Researcher: What is the target, and where does the binder sit?

Modeller: It is tubulin-specific chaperone A from Anaeramoeba flamelloides. The site is a helical surface mixing charged and hydrophobic side chains, met mainly by the second helix of a 65-residue minibinder. All structures and effects on binding here are computational predictions, not measurements.

Researcher: The target sequence is MSNSVKQIRIKTGACKRLYKEKKYYEMEATKQENKIKELRNKNTDQYTINKQEEILQETRSMIPDCVNRLENYYEGLVELVENERENAEVNQTTQYKDALEIIEEVKQLFD

The starting binder, our first baseline, is GLSKKQEKAIRKEIKRLEKLKGQLKEVLAQAATNPDIDRDEVMYQLDKIDMARKRAELELRRAIQ

In silico complex, binder last:
Amino acid sequence: MSNSVKQIRIKTGACKRLYKEKKYYEMEATKQENKIKELRNKNTDQYTINKQEEILQETRSMIPDCVNRLENYYEGLVELVENERENAEVNQTTQYKDALEIIEEVKQLFD
Amino acid sequence: GLSKKQEKAIRKEIKRLEKLKGQLKEVLAQAATNPDIDRDEVMYQLDKIDMARKRAELELRRAIQ
């Protein structure tokens, strides 16, 4: 496996994992918001509500962290695929094709 | 929330991840003078470990609430 194909594989895997992690924390934040809403409807004490709000805020903070890390891998991956665009030894590999898919999937986050 | 056994397991995992992160940082520092060290692979592993630690820390905070 050439070094370019190896680097493409690594950055593709990183992008896929971080995008999945971002979606995971978005889902967890929504679940925590709904939990807090239910607790408020039950007239739960404010100390308990405050603790759940702290967890929500911490969960939300993971989202921009995932996006920042994803941006770094995304930019490196875009550069790699562009550099190899005319290289048949690389551009026909499954690694290159997988990279194009994840680039297309996440590009809207980085207009 | 979680059992004391589960809380202890999460704390142990956090310590393990912190130790591993420190070890990989030392390997990364060696990459400047050792061309046999794949810097990009080490940085990738560091990122995975850092995210795993943050996730474990969040789970711990949820467990002790």

What happens with binder replacements aspartate 38 to proline and arginine 62 to lysine?

Modeller: The variant ranks higher and becomes the baseline. Pro38 gives up a salt bridge to target Lys6, while Lys62 keeps arginine's bridge to target Glu28 and its packing against Ile55. These contacts don't explain the gain.

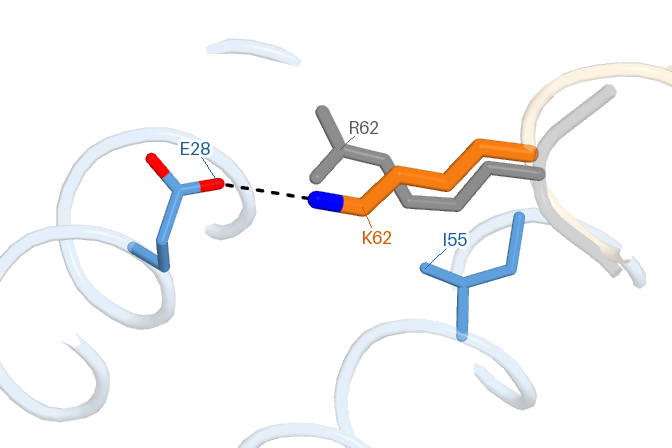
Arginine 62 to lysine beside target Glu28 and Ile55, with the old side chain gray, the new orange and the target's residues blue. Throughout, dashed lines are the polar contacts of just the one model drawn; the text counts only contacts that most of the models share.

Researcher: And aspartate 47 to leucine, glutamate 59 to threonine and glutamine 65 to phenylalanine?

Modeller: That combination is computed to be favorable and carries forward. Mid-helix, Leu47 trades salt bridges with target Arg17 and Arg69 for packing against Ala14 and Leu18. Thr59 removes a negative charge near target Glu28. Terminal Phe65 keeps contact with target Lys51, leaves Ile55 and adds a backbone hydrogen bond to Gln52. Hydrophobic burial and reduced repulsion may both help.

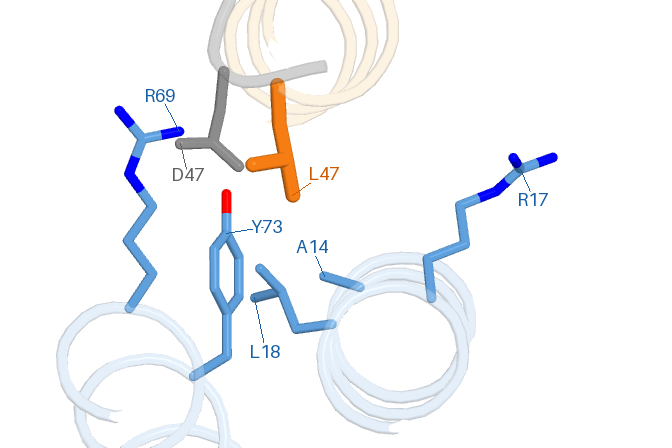
Aspartate 47 to leucine, with target Ala14, Arg17, Leu18 and Arg69.

Researcher: Leucine 47 to tyrosine, lysine 54 to aspartate and arginine 55 to leucine?

Modeller: This ranks far lower, with no reliable placement. Tyrosine may fit leucine's patch poorly, but the variant also replaces Lys54, which lies against target Met62, and Arg55, which pairs with target Glu21.

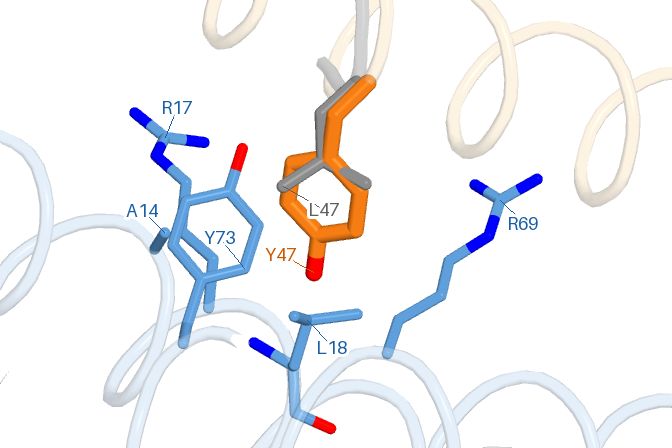
Leucine 47 to tyrosine, overlaid on the baseline pose near target Ala14, Leu18 and Tyr73.

Researcher: What about leucine 47 to glycine, arginine 61 to glutamate and phenylalanine 65 to valine?

Modeller: They are computed to be strongly unfavorable, and the binding mode becomes uncertain. Glycine removes the packing side chain and tends to weaken helices. Glu61 would likely repel target Glu54 and Glu58, arginine's partners, while valine offers target Lys51 less surface.

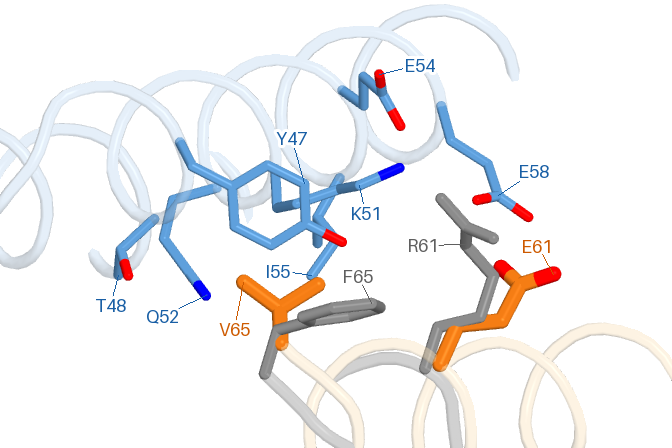
Arginine 61 to glutamate and phenylalanine 65 to valine, overlaid on the baseline pose near target Lys51, Glu54 and Glu58.

Researcher: Leucine 47 to alanine with lysine 54 to histidine?

Modeller: The pair ranks much lower, without a dependable pose. Alanine may be too short to reach target Leu18, and histidine may not reproduce lysine's contact with target Met62.

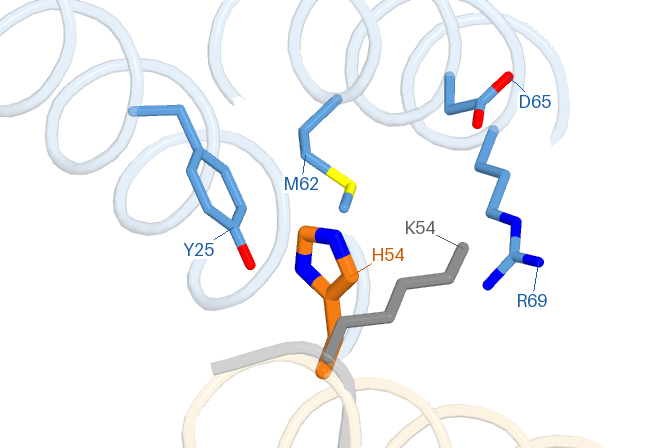
Lysine 54 to histidine, overlaid on the baseline pose near target Met62, Asp65 and Arg69.

Researcher: How do leucine 47 to glutamate and aspartate 50 to phenylalanine fare?

Modeller: They rank lower. Glu47 leaves target Ala14 and Leu18 for a salt bridge with Arg69 and a hydrogen bond to Tyr73. Phe50 only grazes target Arg69, aspartate's former partner. The bridge effectively moves, apparently at the cost of hydrophobic packing.

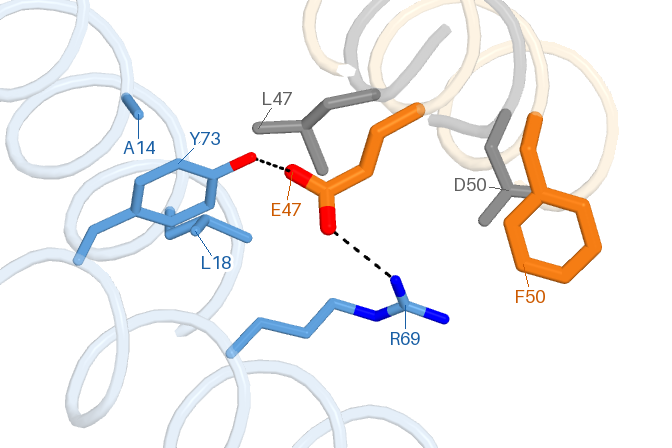
Leucine 47 to glutamate and aspartate 50 to phenylalanine, with target Leu18, Arg69 and Tyr73.

Researcher: Aspartate 40 to proline and leucine 58 to arginine?

Modeller: The result is computed to be very unfavorable, with no trustworthy arrangement. Asp40 only brushes target Gln7 and Ile10, but proline could disturb its helix. Arginine may be too long and polar for Leu58's place against target Tyr25 and Thr59.

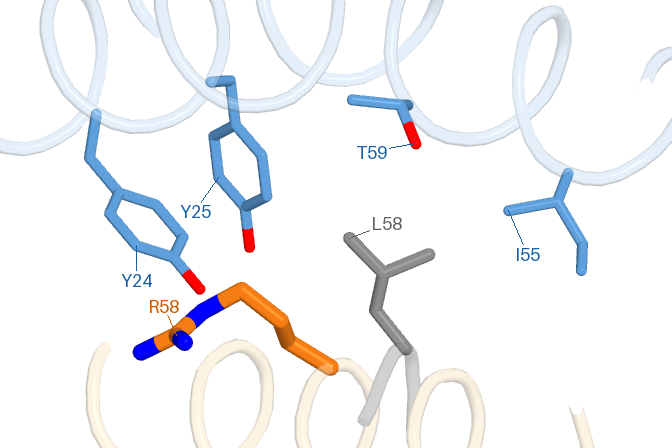
Leucine 58 to arginine, overlaid on the baseline pose near target Tyr25 and Thr59.

Researcher: And aspartate 40 to glutamate with leucine 47 to isoleucine?

Modeller: This variant ranks lower. Glu40 sits more fully against target Gln7 and Ile10, but binder Tyr44 loses Ile10. Ile47 meets target Leu18 and Tyr73 yet misses Ala14, so shape may matter alongside hydrophobicity.

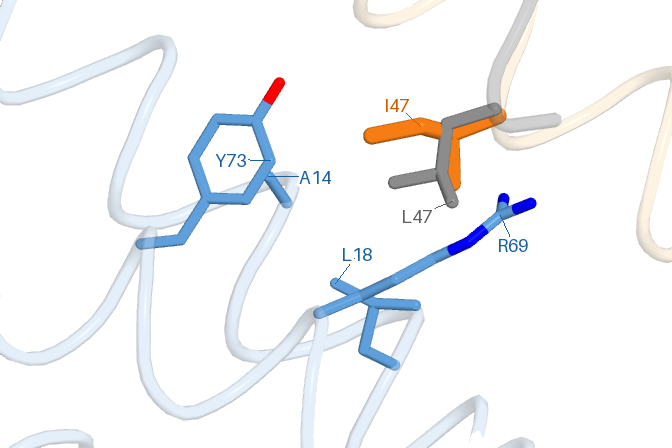
Leucine 47 to isoleucine, with target Ala14, Leu18 and Tyr73.

Researcher: Leucine 47 to serine and lysine 54 to arginine?

Modeller: It ranks far below the baseline, and its position is unresolved. Arginine preserves the charge near target Arg69, so small, polar serine facing target Ala14 and Leu18 is the likelier cause, though neither replacement is isolated.

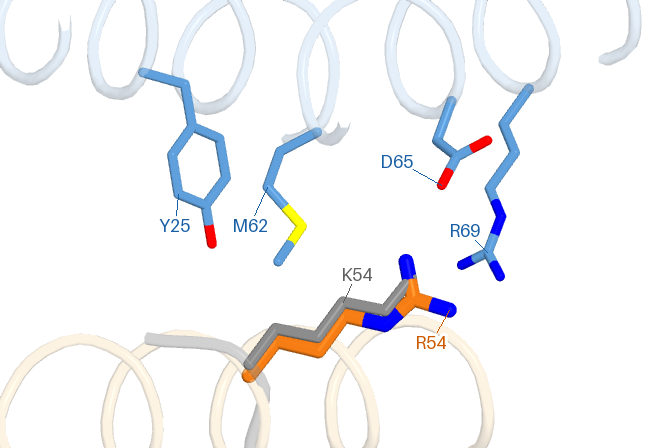
Lysine 54 to arginine, overlaid on the baseline pose near target Met62 and Arg69.

Researcher: What of leucine 47 to lysine and methionine 51 to glutamine?

Modeller: Together they are computed to be highly unfavorable. The pose changes, and neither new residue holds a consistent contact. Met51 lies against target Arg17 and Glu21 in the baseline, so making both it and Leu47 polar plausibly removes a hydrophobic anchor.

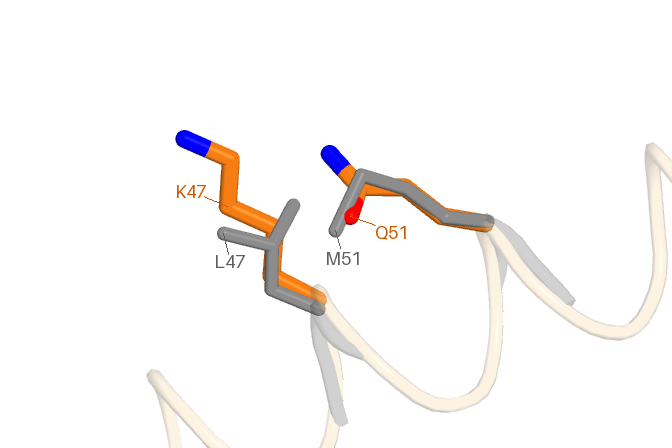
Leucine 47 to lysine and methionine 51 to glutamine, with the old binder overlaid on the new pose and no target residue close enough to draw.

Researcher: Proline 38 to aspartate and tyrosine 44 to aspartate?

Modeller: This ranks higher and is the new baseline. Asp38, in the loop, restores the bridge to target Lys6. Asp44 gives up tyrosine's contacts with target Gly13 and Ala14, keeps Ile10 and pairs with Arg17. Binder Asp40 also gains a hydrogen bond to target Gln7, and binder Met51 reaches target Leu18. Acids appear to suit this positive stretch.

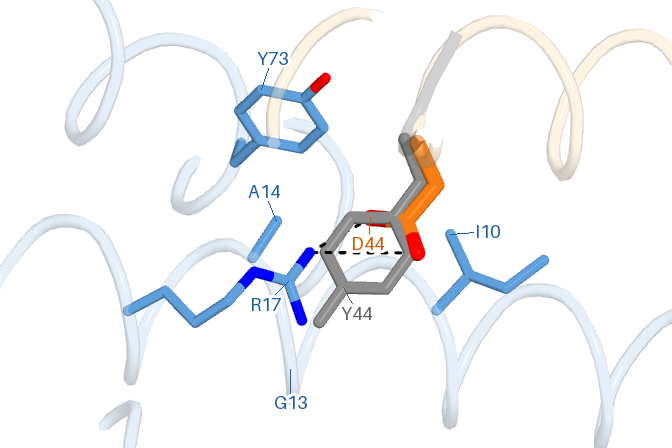
Tyrosine 44 to aspartate, with target Ile10, Ala14 and Arg17.

Researcher: Methionine 43 to phenylalanine with arginine 55 to lysine?

Modeller: That is computed to be unfavorable. Phe43 loses methionine's faint contact with target Tyr73, while Lys55 keeps arginine's target partners, Glu21 and Tyr24. Binder Arg61 loses its bridge to target Glu54, but the cause of the drop is unclear.

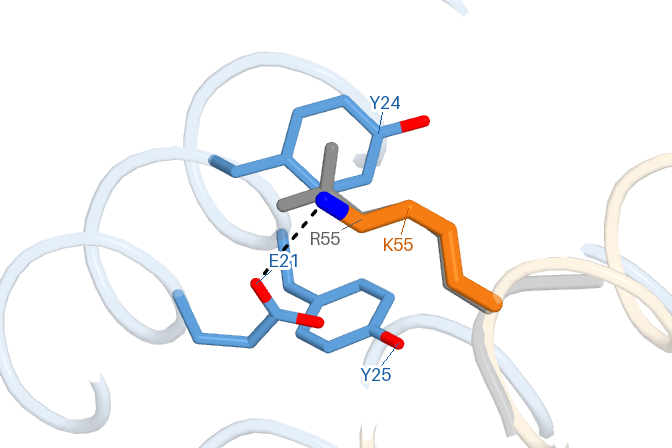
Arginine 55 to lysine, with target Glu21, Tyr24 and Tyr25.

Researcher: Aspartate 50 to serine, lysine 54 to arginine and arginine 61 to valine?

Modeller: These rank lower. Ser50 loses the bridge to target Arg69, and Val61 exchanges those to target Glu54 and Glu58 for packing against Ile55. Arg54 stays against target Met62 and pairs with Glu58, apparently too little compensation.

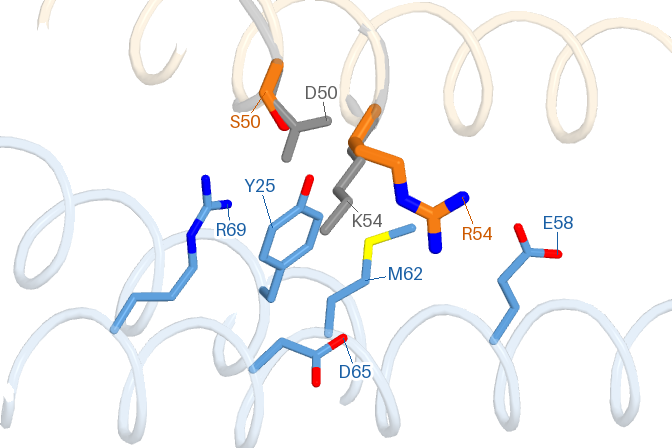
Lysine 54 to arginine and aspartate 50 to serine, with target Glu58, Met62 and Arg69.

Researcher: Aspartate 38 to glycine, lysine 48 to glutamate and methionine 51 to phenylalanine?

Modeller: The variant ranks much lower, although Glu48 turns a like-charge contact with target Arg17 into a salt bridge and Phe51 keeps methionine's partners. Gly38 loses target Lys6, and binder Asp44, Leu47 and Leu58 each shed some packing. The rigid ring may shift the helix, but the contacts don't explain so large a drop.

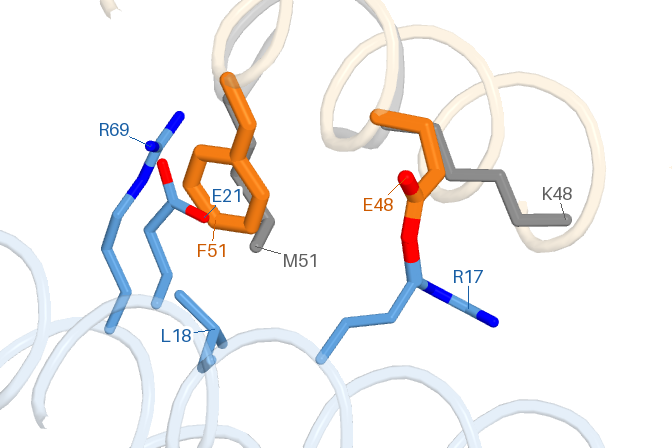
Methionine 51 to phenylalanine and lysine 48 to glutamate, with target Arg17, Leu18 and Glu21.

Researcher: How about methionine 51 to serine and lysine 62 to glutamate?

Modeller: They are computed to be strongly unfavorable. Ser51 hydrogen bonds to target Glu21 but loses methionine's packing, and binder Leu47 comes away from target Ala14, Leu18 and Tyr73. Glu62 gains a backbone hydrogen bond to target Lys35 but faces Glu28 with a like charge. Lost burial and repulsion probably both contribute.

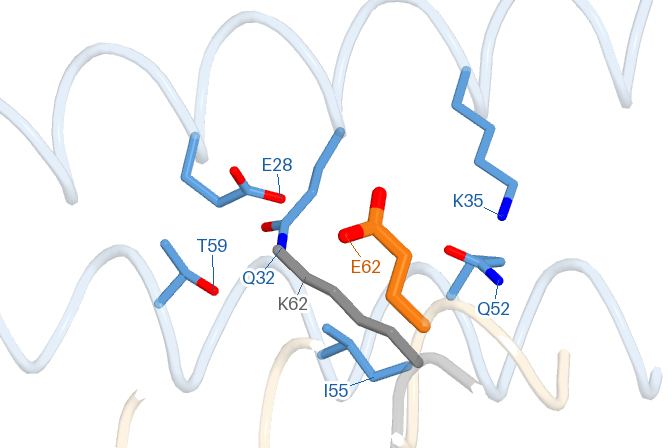
Lysine 62 to glutamate, with target Glu28, Lys35 and Ile55.

Researcher: Lysine 48 to glutamate, leucine 58 to glutamine and phenylalanine 65 to asparagine?

Modeller: This ranks lower. Glu48 again pairs with target Arg17. Gln58 keeps target Tyr25 and hydrogen bonds to Thr59 in place of packing, while Asn65 adds a hydrogen bond to target Lys51. Binder Met51, Lys54 and Arg61 lose target Leu18, Met62 and Glu54, respectively. The polar gains seem not to offset those losses.

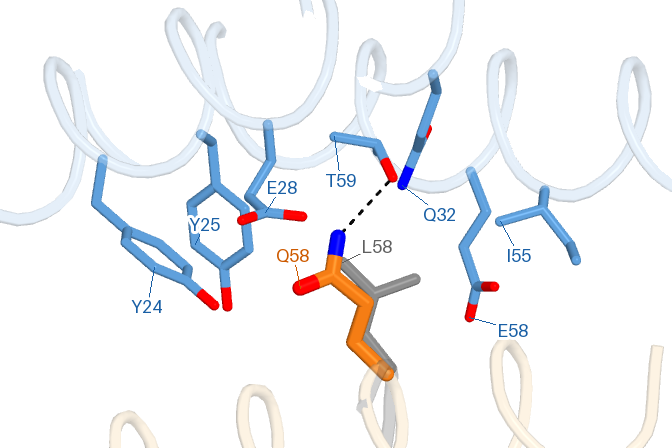
Leucine 58 to glutamine, with target Tyr25, Glu58 and Thr59.

Researcher: Which design is best overall?

Modeller: The current baseline, which ranks far higher than the start and has a confidently predicted interface. It differs from the start at Asp44, Leu47, Thr59, Lys62 and Phe65.

Its sequence is GLSKKQEKAIRKEIKRLEKLKGQLKEVLAQAATNPDIDRDEVMDQLLKIDMARKRAELTLRKAIF

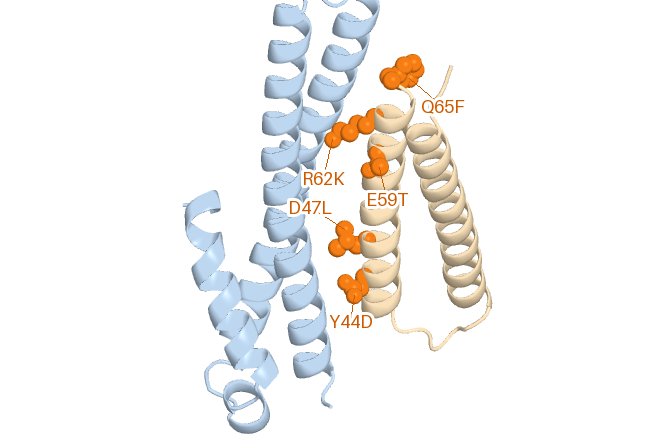
The final complex, with the target pale blue, the binder pale orange and side chains differing from the start as orange spheres.

Researcher: What does this target want from a binder?

Modeller: The predictions favor a helix with a hydrophobic center: Leu47 against target Ala14, Leu18 and Tyr73, flexible Met51 against target Arg17, Leu18 and Glu21, and Leu58 against target Tyr25 and Thr59. Around it, they favor complementary charges. Binder Asp38, Glu41, Asp44 and Asp50 meet target Lys6, Arg9, Arg17 and Arg69, respectively. Binder Arg55 pairs with target Glu21, Arg61 with Glu54 and Glu58, and Lys62 with Glu28.

Replacements always come in groups, so individual roles remain inferences. Still, the predictions argue against shrinking, enlarging or adding polarity to the hydrophobic center, and against acids at binder positions 61 and 62, facing the target's glutamates.